# Mutating a minibinder against a Mesorhizobium DUF1629 protein

The target is a DUF1629 domain-containing protein from an unclassified Mesorhizobium.

Target sequence: MSPEVYTGDFFHSPSGTQWVIIFVFETEDIAGLKDGTYVFAVRSIETKYGDDIIYDLFPVDKLGWTTTPVFDEGDVYQLAYEDFAIQGERGPLVQLRREDGSTEFACRWRVAFNMMRGVDVSPEAEWRQATAGQV

Starting binder sequence: REPRLRFANLPGLEPSAEELERALRLIFDAPPPSEDDPDADGSDFSPEVKEQVKELIKAFLRARLRAANQ

Computed backbone of the complex, before any changes:
Amino acid sequence: MSPEVYTGDFFHSPSGTQWVIIFVFETEDIAGLKDGTYVFAVRSIETKYGDDIIYDLFPVDKLGWTTTPVFDEGDVYQLAYEDFAIQGERGPLVQLRREDGSTEFACRWRVAFNMMRGVDVSPEAEWRQATAGQV
Amino acid sequence: REPRLRFANLPGLEPSAEELERALRLIFDAPPPSEDDPDADGSDFSPEVKEQVKELIKAFLRARLRAANQ
Repeated sequence: MSPEVYTGDFFHSPSGTQWVIIFVFETEDIAGLKDGTYVFAVRSIETKYGDDIIYDLFPVDKLGWTTTPVFDEGDVYQLAYEDFAIQGERGPLVQLRREDGSTEFACRWRVAFNMMRGVDVSPEAEWRQATAGQV
Repeated sequence: REPRLRFANLPGLEPSAEELERALRLIFDAPPPSEDDPDADGSDFSPEVKEQVKELIKAFLRARLRAANQ
């Protein structure tokens, strides 16, 4: 029985690099690929022209340990230059609220991917202060 | 027999049209990791297999996006 993973989960490759799962899918009859369950995953890399993304393909049984983020109501999520108040999860979607009161739905992998990038590129102190102020 | 790809998401949690469009924009120009990239940490599959799977995903997403907009 393959481990159950979901879009928006993190996993770490054998070298310790963090990836975000975008799709979990099953394959049949693809040349060069054993029938099975795979993930299509992405991560960002820093280049001299800014941040780019790369993708890779992993069989589910080679993911190492995975982490499923939980997006609870009241958490603050900083996306680029905007703060969003997380209002909860609805299946593969996260409900977000902007400062002006408008609501947006974003898929879990998008929220997870931007959270990973925010931790990698923004000052960690600013992120911690934003989340600590929610109490 | 044609290659087949089927999303293994939770029941009732299929991607929306907006999700499909964002995923398509994200992966269209994304390359697989290269051996020359110091941060490269990819799977053992050949570049040909990775590109084939990427193209199958793109074709599936385009078909789903077309159906969702009807």

Every structure here, like every gain, loss or tie, is computed rather than measured.

## Round 1: Leu56 to Phe

Changing binder Leu56 to Phe leaves the ranking about the same, so the starting design remains the current lead. Both side chains reach from the binder's second helix to target Ile30, and the ring finds no additional partner.

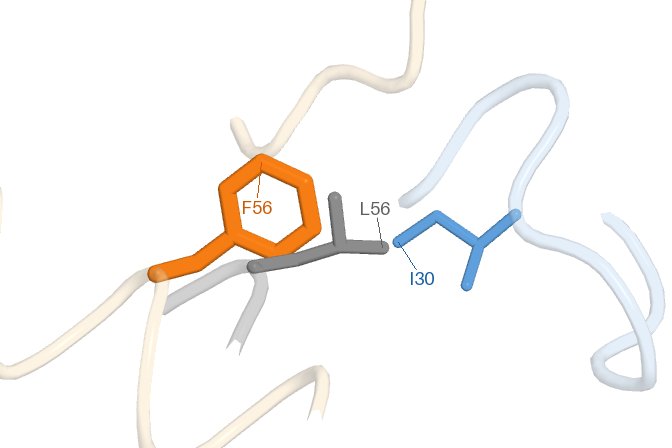
Leu56 to Phe beside target Ile30, with the old side chain gray, the new one orange and the target blue. Only one of the repeated predictions is pictured each time, with dashes for its possible hydrogen bonds; the discussion ignores those that don't recur across predictions.

## Round 2: Phe7 to Leu, Leu10 to Phe

Phe7 to Leu with Leu10 to Phe ranks about level with the current lead. On the binder's strand, Leu7 still meets target Phe23 and adds target Phe25, while Phe10 in the following loop only grazes target Pro92. An aliphatic side chain seems an adequate replacement for the ring at position 7.

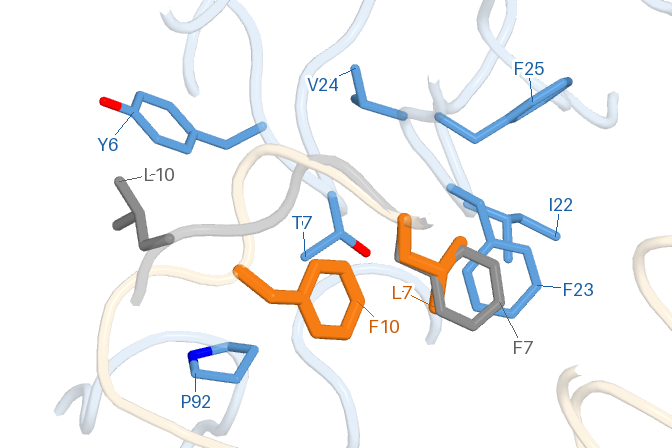
Phe7 to Leu and Leu10 to Phe, with target Tyr6, Phe23, Phe25 and Pro92.

## Round 3: Ala8 to Leu, Pro32 to Val, Gly42 to Glu

The loop mutations Ala8 to Leu, Pro32 to Val and Gly42 to Glu make no appreciable difference. Leu8 keeps the backbone hydrogen bond to target Val24, and Glu42 forms hydrogen bonds with target Ser13, Ser15 and Thr17. However, neighboring binder Asp41 loses its bond to target Ser15, and Val32 lets go of target Tyr55. Gains and losses may cancel.

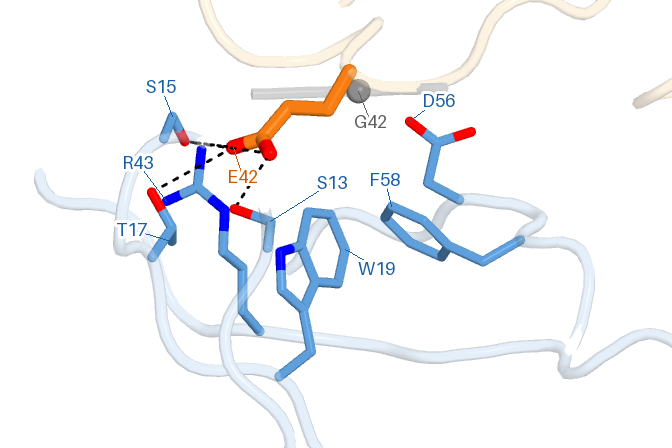
Gly42 to Glu among target Ser13, Ser15, Thr17, Trp19 and Phe58.

## Round 4: Arg4 to Ser, Leu10 to Val, Leu13 to Pro

With Arg4 to Ser, Leu10 to Val and Leu13 to Pro, the design roughly ties the current lead. Ser4 gives up a salt bridge to target Glu28 but retains the backbone hydrogen bond, suggesting that strand pairing matters more here than charge. Val10, like the leucine, has no stable partner, and Pro13 loosens the contact with target Pro92.

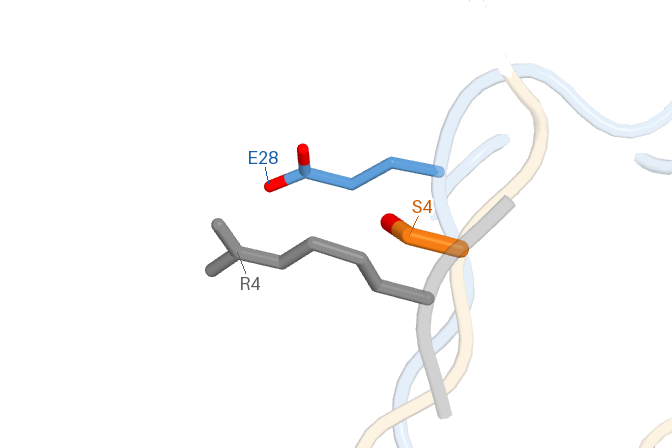
Arg4 to Ser opposite target Glu28.

## Round 5: Arg6 to Pro, Arg22 to Leu

Arg6 to Pro with Arg22 to Leu ranks worse and is discarded. The backbone hydrogen bond from position 6 to target Glu26 disappears, as do the links from binder Arg4 to target Glu28. Proline lacks an amide hydrogen and probably disrupts the strand pairing. Leu22, in the first helix, still touches target Arg110 and removes a like-charge pairing, but its separate effect is unknown.

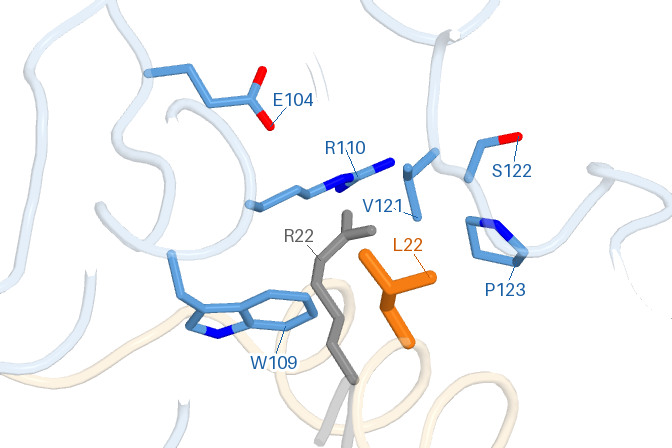
Arg22 to Leu near target Trp109 and Arg110.

## Round 6: Pro33 to Lys, Glu51 to Leu

Pro33 to Lys with Glu51 to Leu is superior by the score and becomes the current lead. In the long loop between the binder's helices, Pro33 rests only on target Asp56. Lys33 also reaches target Trp19 and Ile54 and forms a backbone hydrogen bond with target Tyr55. Leu51, in the second helix, gives up glutamate's hydrogen bond to that tyrosine. Either mutation could account for the gain.

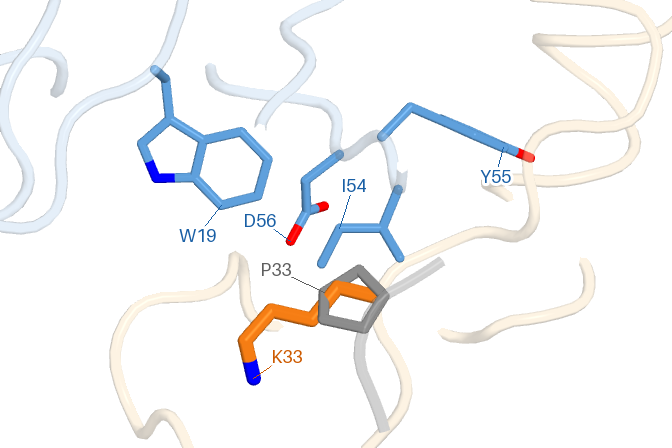
Pro33 to Lys with target Trp19, Ile54, Tyr55 and Asp56.

## Round 7: Pro31 to Arg

On its own, Pro31 to Arg ranks better, and it is carried forward. This loop position keeps its backbone hydrogen bond to target Tyr55 and adds one to target Ile53. The arginine also lies against target Ile54 and forms a salt bridge with target Asp52. Both longer backbone pairing and complementary charge plausibly help.

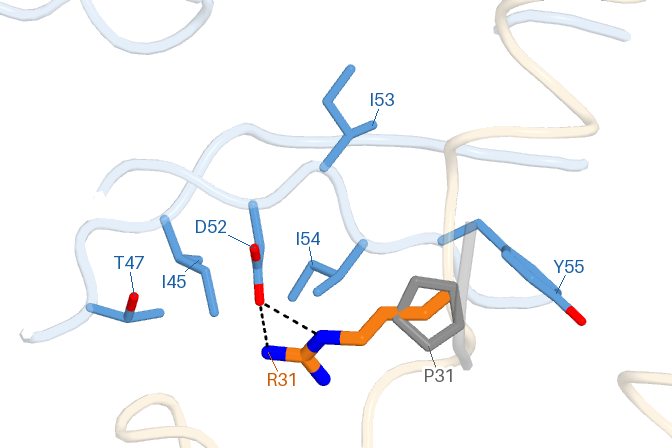
Pro31 to Arg alongside target Asp52, Ile53, Ile54 and Tyr55.

## Round 8: Glu2 to Gln, Leu5 to Gln, Ala30 to Arg

Combining Glu2 to Gln, Leu5 to Gln and Ala30 to Arg ranks far worse than the current lead. Position 2 has little contact to lose, but on the strand, polar Gln5 abandons target Phe25. In the long loop, Arg30 keeps target Ile53 and loses target Tyr55, while nearby binder Leu26 and Ile27 shed hydrophobic contacts. Damage to nonpolar packing in both regions is a likely cause.

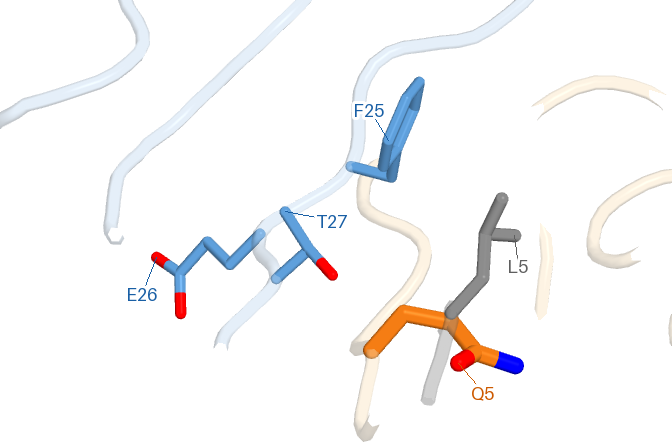
Leu5 to Gln near target Phe25, Glu26 and Thr27.

## Round 9: Glu18 to Ala, Ala23 to Glu, Ile27 to Val

Glu18 to Ala, Ala23 to Glu and Ile27 to Val, all in the first helix, together rank better and join the current lead. Ala18 removes a negative charge close to target Glu104. Glu23 settles against target Phe23 and Trp109, which alanine hardly reaches, and Val27 preserves contact with target Phe23 and Phe40. Reduced repulsion and fuller packing may both contribute.

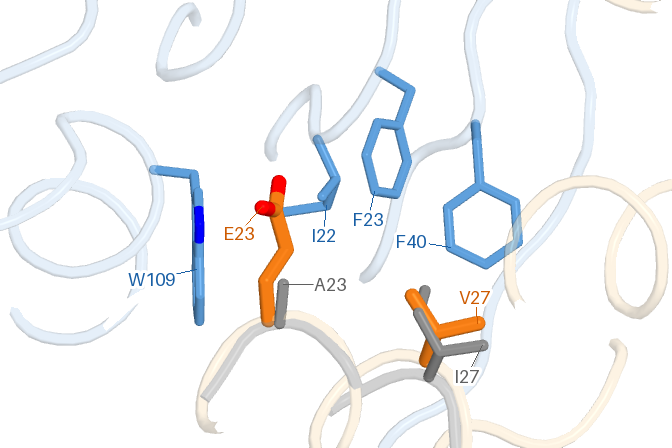
Ile27 to Val and Ala23 to Glu, with target Phe23, Phe40 and Trp109.

## Round 10: Lys33 to Trp, Asp41 to Ser, Leu61 to Met

The variant with Lys33 to Trp, Asp41 to Ser and Leu61 to Met is inferior by the score. Trp33 retains the backbone bond but loses target Trp19. Ser41 touches target Thr17 in place of aspartate's hydrogen bonds to target Ser15, while Met61 in the second helix stays on target Phe23. The cost may therefore lie in the long loop.

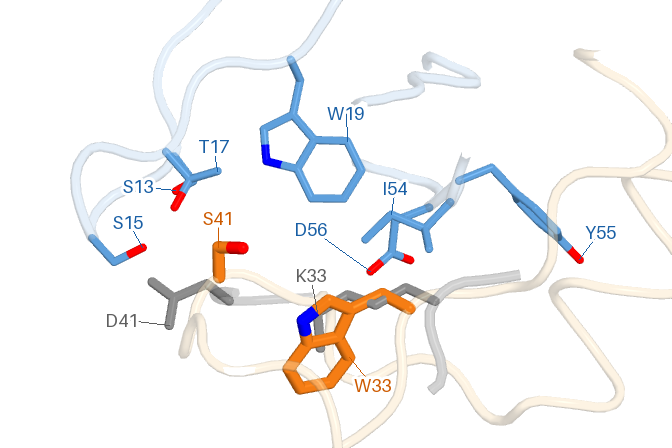
Asp41 to Ser and Lys33 to Trp, with target Ser15, Thr17, Trp19 and Tyr55.

## Round 11: Asp37 to Glu

Asp37 to Glu is about neutral and is not kept. The longer side chain leaves target Ile54 and merely brushes target Ile45, so this loop contact appears dispensable.

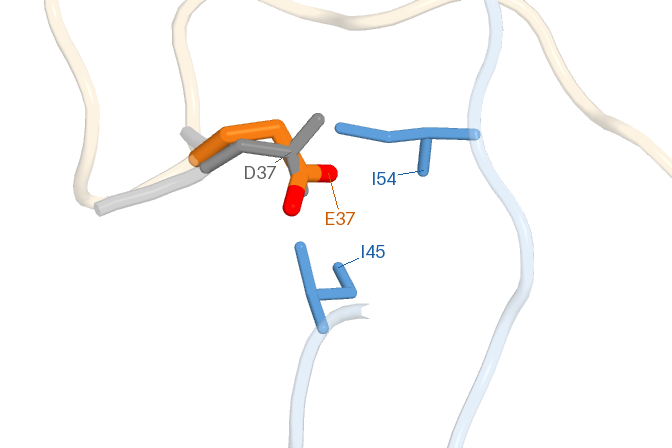
Asp37 to Glu near target Ile45 and Ile54.

## Round 12: Arg6 to Glu, Val53 to Leu, Ile57 to Ala

The design ranks worse with Arg6 to Glu, Val53 to Leu and Ile57 to Ala. In the current lead, Arg6 forms salt bridges with target Glu26 and Glu28. Glu6 loses these and its backbone bond, probably through repulsion. Leu53 and Ala57 keep their hydrophobic partners from the second helix, although alanine may fill the space less well.

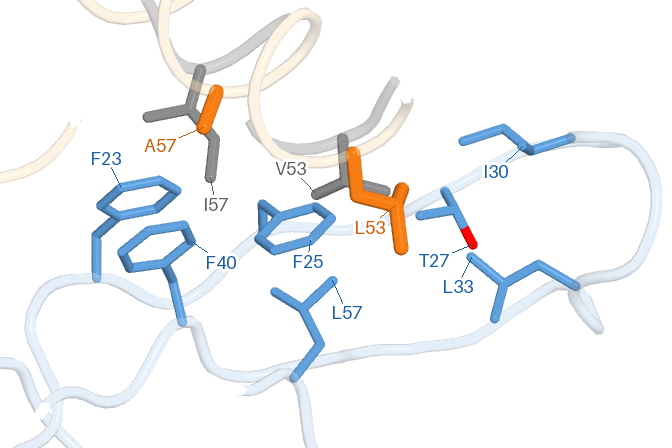
Val53 to Leu and Ile57 to Ala, with target Phe23, Phe25, Phe40 and Leu57.

## Round 13: Ala30 to Gly

Ala30 to Gly alone is inferior by the score. Alanine's methyl group sits against target Ile53 and Tyr55, which glycine scarcely contacts. Lost packing and a more flexible loop are both reasonable explanations, though some distant contacts shift too.

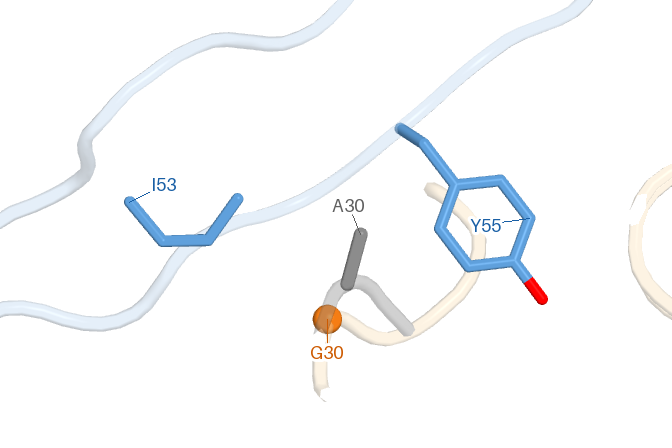
Ala30 to Gly beside target Ile53 and Tyr55.

## Round 14: Gly42 to Gln, Val49 to Ala

Gly42 to Gln with Val49 to Ala ranks about the same, and the current lead stands. Gln42 finds no lasting partner, Ala49 in the second helix withdraws from target Leu33, and binder Ser43 loses some hydrogen bonding. The contacts do not explain why these losses are tolerated.

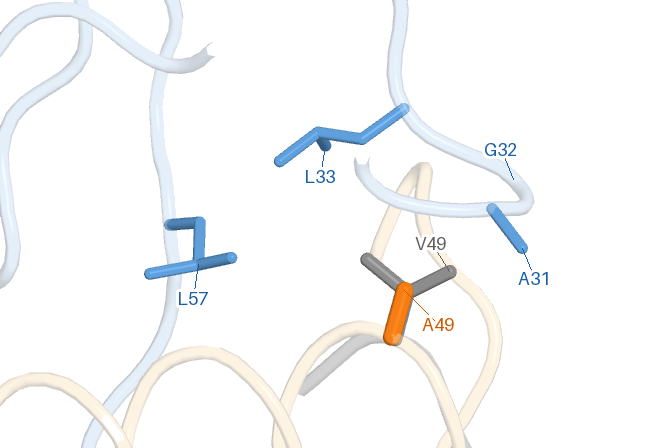
Val49 to Ala near target Ala31, Gly32 and Leu33.

## Round 15: Lys33 to Pro

Reverting Lys33 to Pro leaves the ranking essentially unchanged, so lysine stays. Proline still meets target Ile54 and Asp56 but loses target Trp19 and the backbone bond to target Tyr55. These contacts from round 6 thus seem unnecessary in this background, perhaps because binder Arg31 now secures the loop.

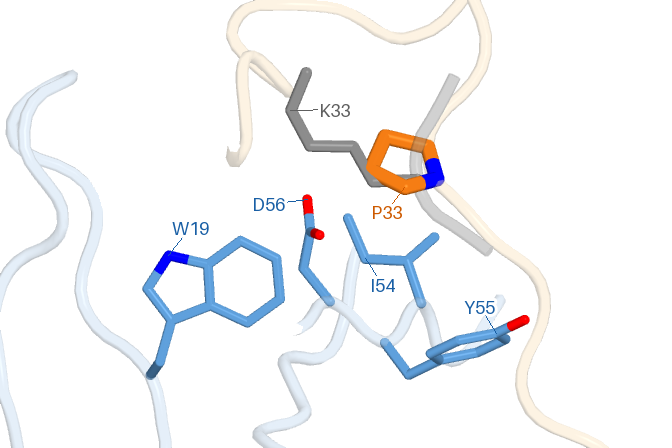
Lys33 to Pro with target Trp19, Ile54, Tyr55 and Asp56.

## Round 16: Glu19 to Asp, Asp41 to Ala

Pairing Glu19 to Asp with Asp41 to Ala ranks worse. From the first helix, Glu19 makes a hydrogen bond to the backbone of target Cys107 and a salt bridge with target Arg110. Aspartate makes neither, presumably for lack of reach. Ala41 meanwhile loses the hydrogen bonds to target Ser15, so either site could be responsible.

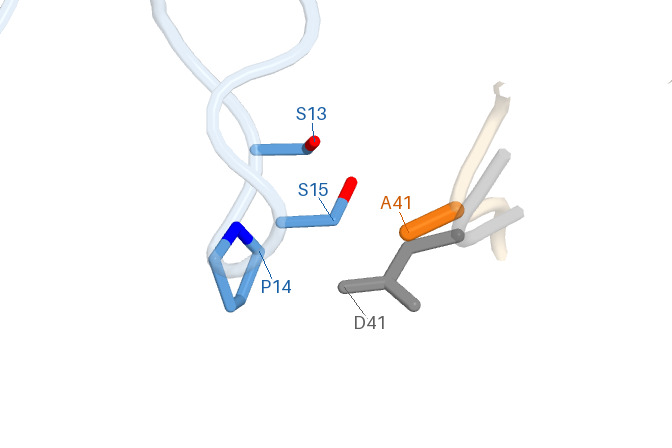
Asp41 to Ala beside target Ser13, Pro14 and Ser15.

## Round 17: Phe7 to Arg, Glu19 to Ile

Phe7 to Arg with Glu19 to Ile is inferior to the current lead by the score. Arg7 gives up the packing against target Phe23 and Phe25, a surface likely ill suited to a charge. Nonpolar Ile19 cannot reproduce glutamate's bonds to target Cys107 and Arg110. Both losses may count.

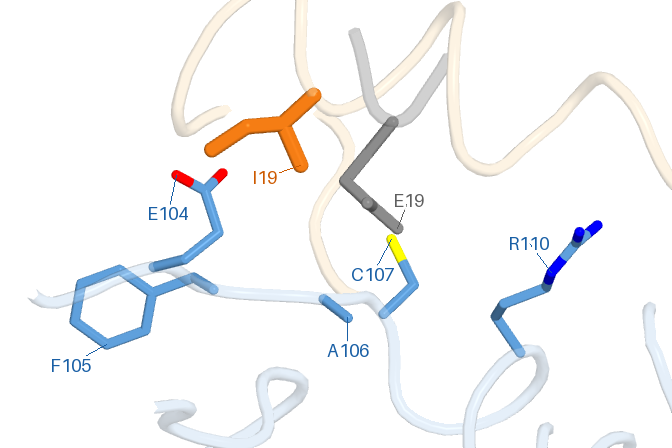
Glu19 to Ile near target Phe105, Cys107 and Arg110.

## What this target wants from a binder

The best design is the one from round 9, which ranks far better than the start and has a confidently predicted interface. It carries Glu18 to Ala, Ala23 to Glu, Ile27 to Val, Pro31 to Arg, Pro33 to Lys and Glu51 to Leu.

Final binder sequence: REPRLRFANLPGLEPSAAELERELRLVFDARPKSEDDPDADGSDFSPEVKLQVKELIKAFLRARLRAANQ

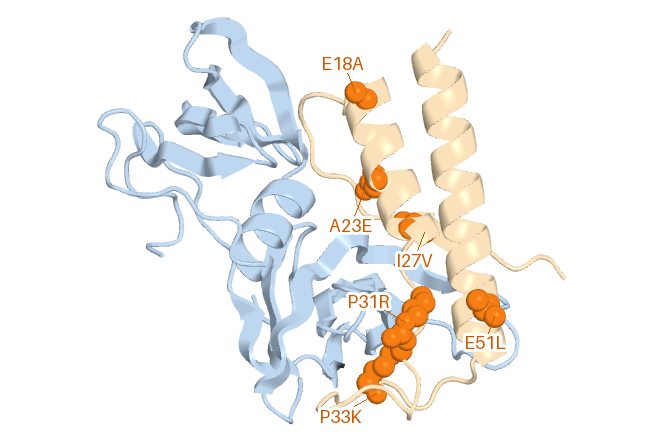
The final complex, with the target pale blue, the binder pale orange and side chains that differ from the start as orange spheres.

The predictions favor backbone pairing along two target strands: binder residues 4 to 8 with target Val24 to Glu28, and binder Arg31 with target Ile53 and Tyr55. Single mutations support arginine over proline at binder position 31 and alanine over glycine at 30.

The other preferences are inferred from contacts and grouped mutations. Hydrophobic side chains at binder positions 5, 7, 27, 53, 57 and 61 cover target Phe23, Phe25 and Phe40. Around them, the predictions favor arginine at 6 facing target Glu26 and Glu28, glutamate at 19 reaching target Cys107 and Arg110, aspartate at 41 bonding to target Ser15, and possibly an uncharged residue at 18.

They disfavor proline or an acid at binder position 6, polar or charged residues at 5 and 7, and shortening or removing the acids at 19 and 41. Extra bulk at 56 and new hydrogen bonds from 42 bring no evident predicted benefit.